# Side-chain swaps in a minibinder against a Streptomyces Mrr domain protein

The target is a type IV restriction endonuclease Mrr domain-containing protein from Streptomyces, possibly just one domain of it.

Target sequence: MVDRVSEDALRQIRELADLAAATLKSHGFSLAADEFGGFIVEIDAGDDEAGGVYIKWKSPTAVSSKVTELIRSQELKSPFLAQAAQYSSSMQKALANSLKLSGFLVDLEDDMRPFGVRVISQE

The site has a helical part, which includes target S64, V67, T68, I71, R72, L81, A82, A84, A85 and S88. Target loops add Q74, L76 and the stretch from E109 to F115.

The binder is a 70-residue minibinder with three helices.

Starting sequence: SREARELLERLVRLGRAEGSPEAQTLLDAANVVNGLFGPPANPADEDPEKTRIFIELSEKILAAFRELIQ

Predicted structure:
């Protein structure tokens, strides 16, 4: 099996992820941790169309626990569920806008990773 | 897992095709579930407990989609 030239590509993807995370921190966002909400950075190291940097918003555990209960009991019209869903959508958009303002090219509607912010490049 | 990714793709396809306010609420709920328990970008990072919960919750949302479009 031939070693892949993608080691340079992986390094570039990791550098992009680090730059995006640092930018989000400078805009006042925090990485998700324990019960606290925040952003999550994921790297898809695949050499296909889905490869790259993805950023998601993680709701606080207090919110996510109640959302889980409501879905399990099929209370899908609950005002709380609607509010939590809109909250999650708004935070995704805030992450994307913060990155765009800092010169990143991003995509919110990626068929390969729906509901995430794909970070394509910085320029 | 493959099952989790297939469910996610199905949910997105249905929500985008339907387009109603009720479908958007369900798609937004799927977004919350995906953020909490969705399949990771790298399969090696998969947490079986999160995957199990993702599948459970996604199936309930999918059932609601099927009721909506009937």

Each candidate makes a swap in the incumbent, the best design so far. All structures and outcomes here are model predictions, untested by experiment.

## N31D

What is the expected binding outcome of N31D? Probably unchanged binding. On binder helix 2, N31 rests against target F115, whereas the negatively charged aspartate meets target M112. The binder shifts and helix 1 loses some contact with target P114 and F115, apparently at no net cost.

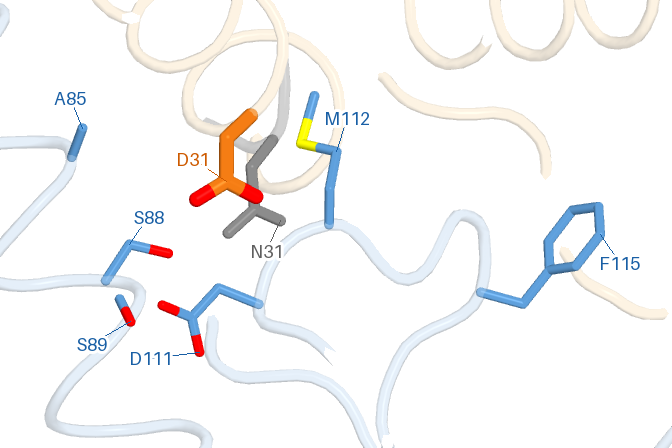
N31D, with the old side chain in gray, the new one in orange and target residues, including M112 and F115, in blue. In every panel, a dashed line is a polar contact in that particular model; a bond that most other predictions lack is treated as absent in the text.

## R5A

Is R5A predicted to be better, worse or a tie? A tie. On binder helix 1, R5 hydrogen-bonds to the backbone of target M112 but lies near the positive target R113. Alanine removes both the bond and the likely repulsion, which may cancel out.

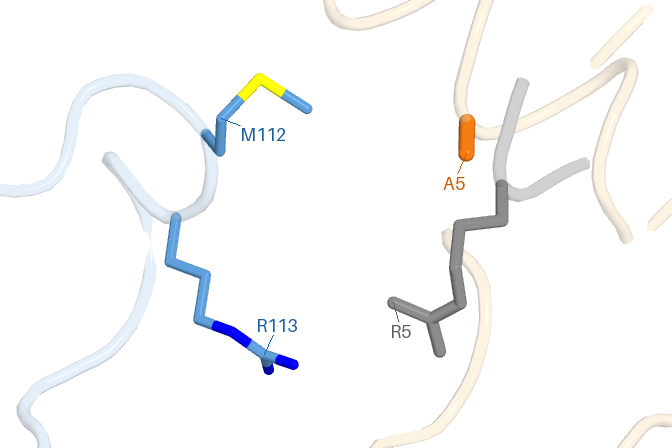
R5A beside target M112 and R113.

## N31T

Which is predicted to bind more tightly, N31T or the incumbent? Neither; they look equivalent. Threonine leans on target F115 as asparagine does. Together with N31D, this suggests that the amide is dispensable in the starting design.

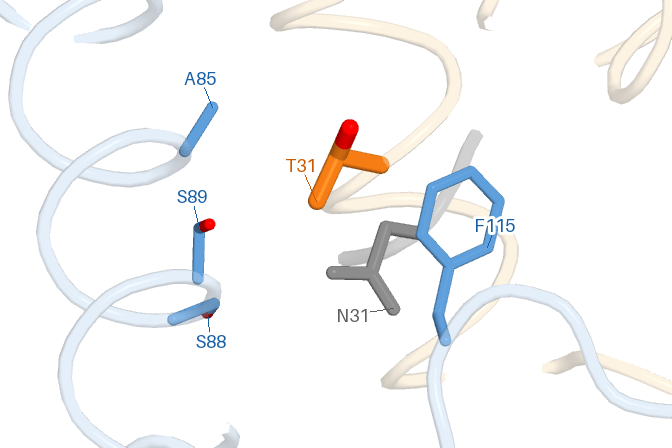
N31T with target A85, S88, S89 and F115.

## I61V

Does I61V compromise predicted binding? No, it matches the incumbent. On binder helix 3, I61 sits against target I71, which the shorter valine only grazes. New contacts elsewhere, including binder V32 with target A84, may compensate.

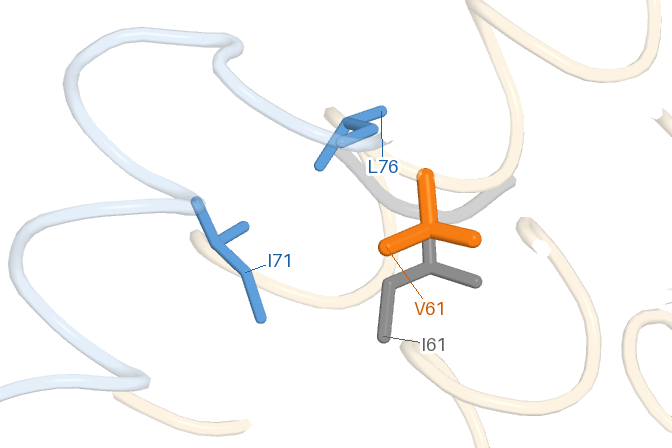
I61V near target I71 and L76.

## T25F

How is T25F expected to affect binding? Probably no change. On binder helix 2, T25 just brushes target L76, while phenylalanine reaches target A82. The added nonpolar contact brings no evident advantage.

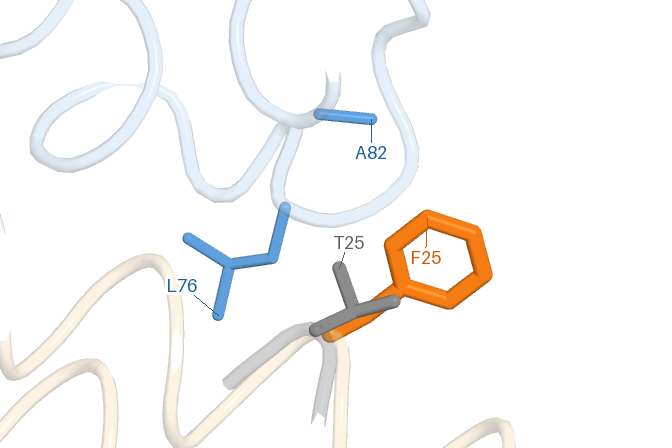
T25F with target L76 and A82.

## E56D

Does E56D come out better, worse or tied in the predictions? Tied. On binder helix 3, E56 forms a salt bridge with target R72. Aspartate keeps the charge but is shorter and makes no lasting target contact, so the bridge seems to contribute little here.

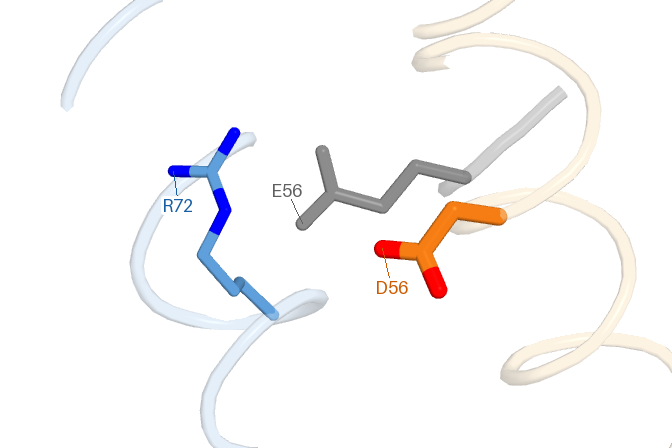
E56D and target R72.

## L27F

Between L27F and the incumbent, which has the tighter modelled binding? Neither stands out. Leucine and phenylalanine at this helix 2 position both lie against target F115. Binder R16 gains a hydrogen bond to the backbone of target E109, but the starting design remains the incumbent.

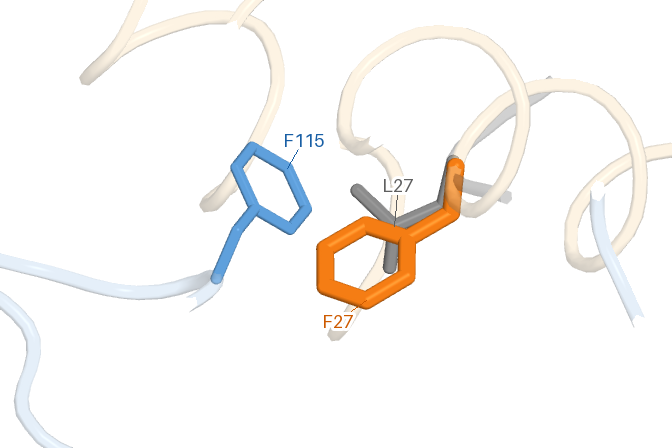
L27F beside target F115.

## L36V

Does L36V weaken expected binding? No, it is an improvement. On binder helix 2, both side chains contact target S64. Elsewhere, binder L27 loses touch with target F115, and binder L57 with target R72. These contacts do not explain the gain. L36V is carried forward.

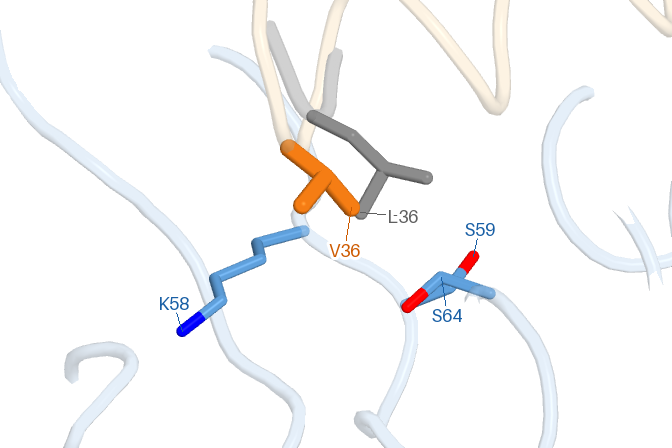
L36V with target K58, S59 and S64.

## D28H

What is the expected effect of adding D28H? Probably much stronger binding. On binder helix 2, D28 contacts only target A85. Histidine nestles among target A84, A85, S88 and F115 and hydrogen-bonds to S88. Its ring plausibly suits this largely nonpolar patch better than a carboxylate, while still giving the serine a polar partner.

The binder also repositions: its E9 meets target M112, and its R16 reaches target P114 and the backbone of D110. D28H/L36V becomes the incumbent.

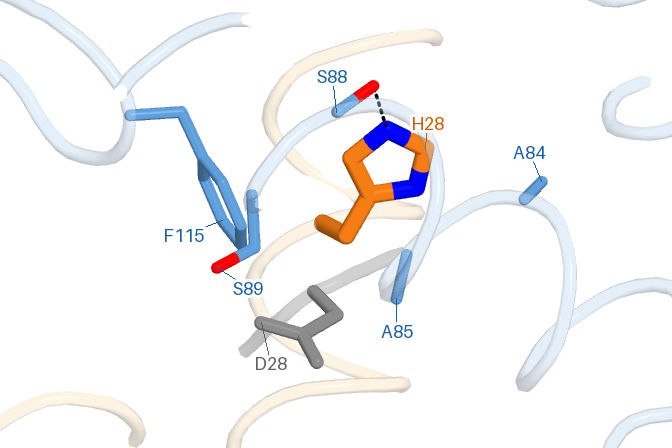
D28H among target A84, A85, S88, S89 and F115.

## V12W

Is the prediction for V12W better, worse or a tie? A tie. On binder helix 1, V12 now touches target M112, and tryptophan extends to P114 as well. Binder R16 trades its contacts with target D110 and P114 for a salt bridge with D111, so the larger ring seems mainly to redistribute interactions. Valine stays.

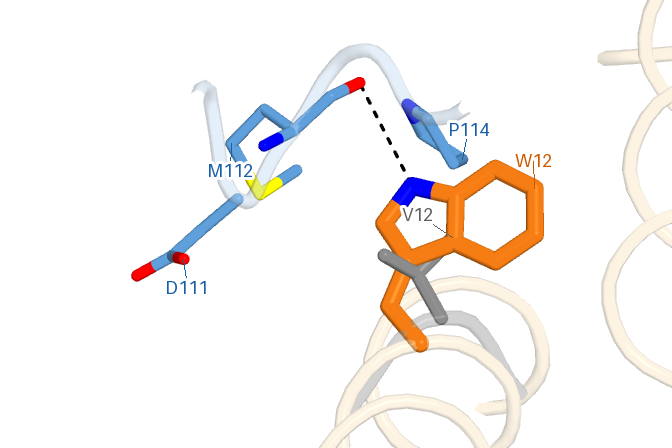
V12W with target D111, M112 and P114.

## K60L

Which is expected to hold the target more tightly, K60L or the incumbent? The incumbent. On binder helix 3, K60 lies along target I71, R72 and Q74 and hydrogen-bonds to the R72 backbone. Leucine still meets I71 and R72, but loses Q74 and the bond, and the binder moves. Lysine's polar tip probably matters.

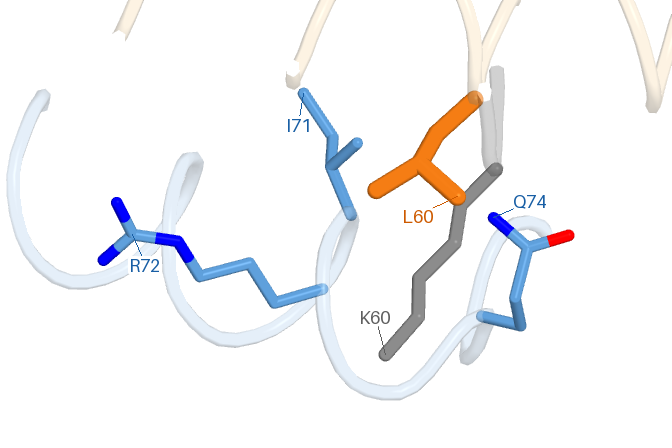
K60L beside target I71, R72 and Q74.

## I61Y

Does I61Y compromise modelled binding? Yes, severely. Tyrosine contacts target I71 just as isoleucine does, and the loss of contact between binder R16 and target P114 hardly explains so large a drop. Since valine is tolerated in the starting design, the position may lack room for a bulky, hydroxyl-bearing ring.

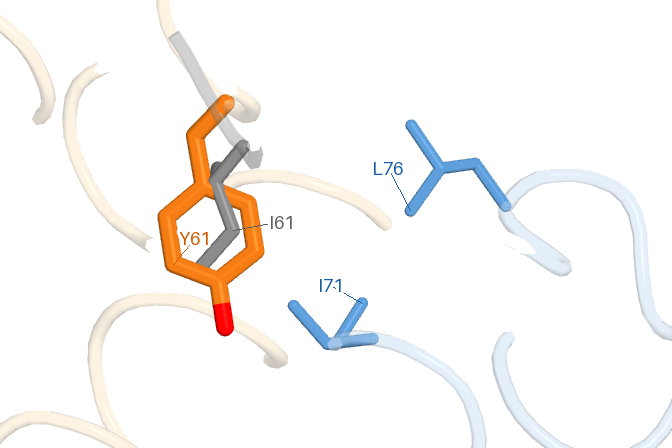
I61Y near target I71 and L76.

## T25D

What binding outcome is expected from T25D? Probably greatly diminished binding. In this incumbent, binder T25 rests on target L81 and A82. Aspartate leaves them and only skims target A85 as the binder shifts. Given the earlier tie with phenylalanine, charge beside a nonpolar surface is a likelier problem than size.

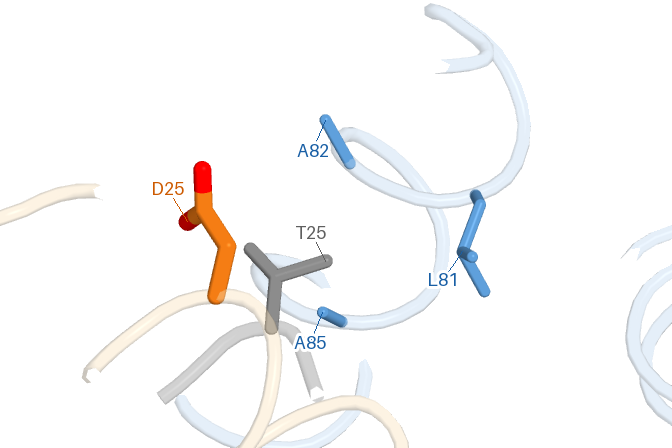
T25D with target L81, A82 and A85.

## L27W

Better, worse or tie: where do the predictions put L27W? Far worse. Binder L27 now spans target P114 and F115, whereas tryptophan keeps only F115. The binder is displaced, and its E9 and R16 lose contacts with the same target loop. The large indole may fit poorly here, although the smaller phenylalanine is tolerated in the starting design.

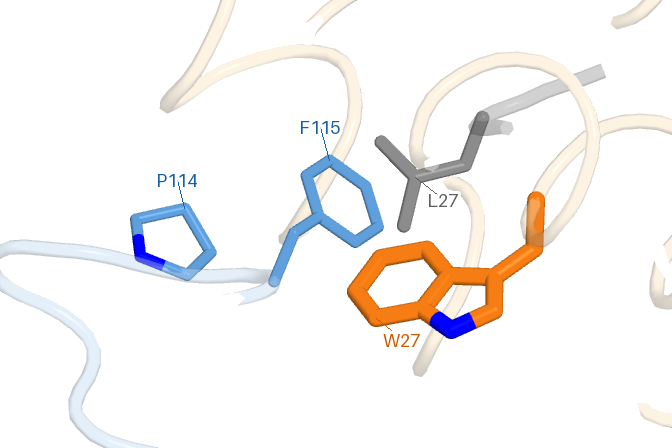
L27W beside target P114 and F115.

## L27M

Which has the stronger computed binding, L27M or the incumbent? The incumbent does. Methionine also retains target F115 and gives up P114, as binder R16 likewise loses P114. A flexible side chain of similar size thus falls short too, suggesting that leucine's branched shape matters in this arrangement.

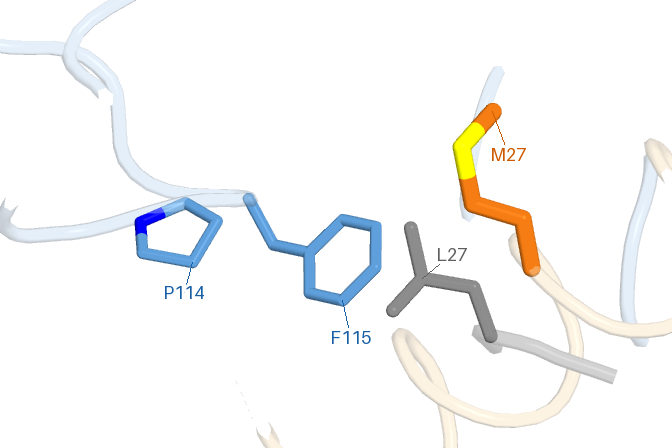
L27M with target P114 and F115.

## K60F

Is K60F predicted to harm binding? Yes, by a wide margin. Phenylalanine touches target I71, R72 and Q74, as lysine does, but cannot donate the hydrogen bond to the R72 backbone, and the binder shifts. Both nonpolar replacements lose that bond, which suggests that touching the same neighbours is not enough.

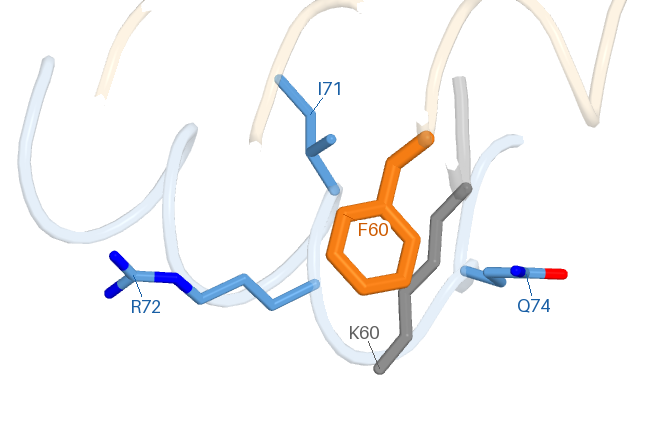
K60F with target I71, R72 and Q74.

## H28N

What is H28N expected to do to binding? Probably weaken it sharply. Asparagine keeps target A85 but loses A84, S88 and F115, including the hydrogen bond to S88. The binder moves, and the contacts its E9 and R16 gain with D28H disappear. Asparagine is neutral, so histidine's advantage probably involves its reach and ring shape, beyond the removal of a charge.

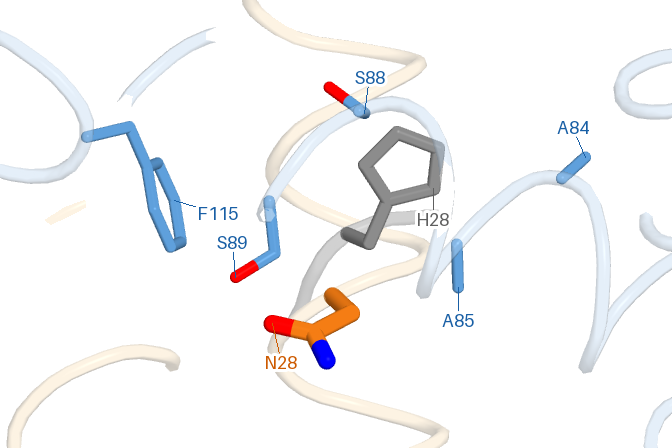
H28N among target A84, A85, S88, S89 and F115.

## L8Y

Is L8Y modelled as better, worse or a tie? Better. On binder helix 1, L8 has no consistent target contact in the incumbent, while tyrosine lightly brushes target M112 and P114. The longer side chain may help cover this loop, though such faint contact is only a partial explanation. L8Y is kept.

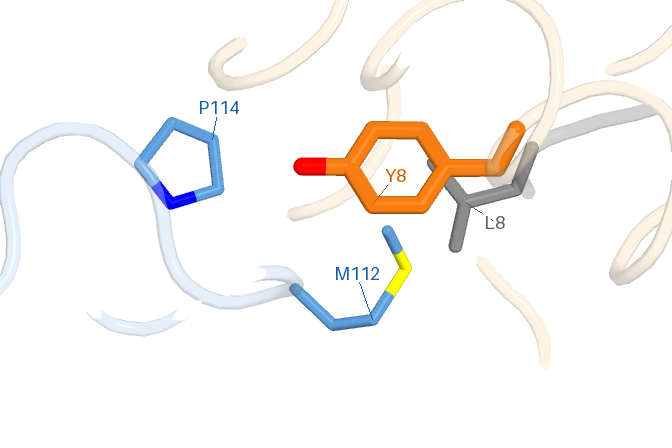
L8Y near target M112 and P114.

## The resulting design

The best design overall is L8Y/D28H/L36V. It is predicted to bind far better than the start, and its interface is modelled with confidence.

Final sequence: SREARELYERLVRLGRAEGSPEAQTLLHAANVVNGVFGPPANPADEDPEKTRIFIELSEKILAAFRELIQ

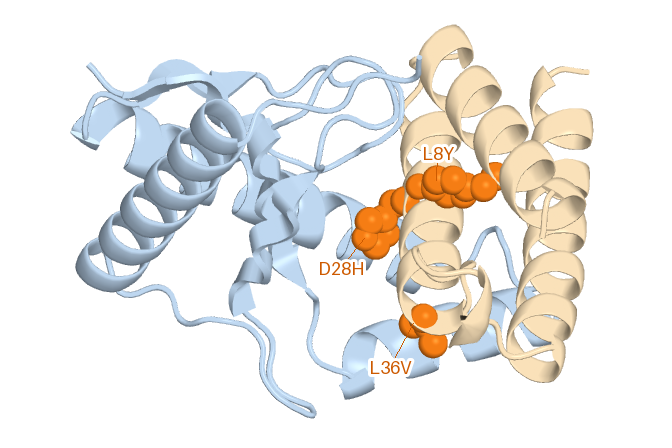
The whole final complex, with the target in pale blue, the binder in pale orange and the L8Y/D28H/L36V side chains as orange spheres.

## What this target wants from a binder

On binder helix 2, the predictions most clearly favor histidine at 28, which links target A84, A85 and F115 and hydrogen-bonds to S88. Around it, they favor leucine at 27 against target P114 and F115, and an uncharged residue such as threonine at 25 against target L81 and A82. Valine is preferred to leucine at binder position 36, for reasons that remain unclear.

On binder helix 3, they favor lysine at 60, bonded to the backbone of target R72, and a compact aliphatic side chain at 61 against target I71. On helix 1, binder E9, V12 and R16 engage the target loop from D110 to P114, and tyrosine at 8 helps. Binder positions 5, 31 and 56 tolerate the swaps tried in the starting design, and position 12 accepts tryptophan after D28H.

The predictions argue against giving the binder aspartate at 25, tryptophan or methionine at 27, aspartate or asparagine at 28, leucine or phenylalanine at 60, or tyrosine at 61. Overall, they favor closely fitting side chains and well-placed hydrogen bonds over simply adding nonpolar bulk.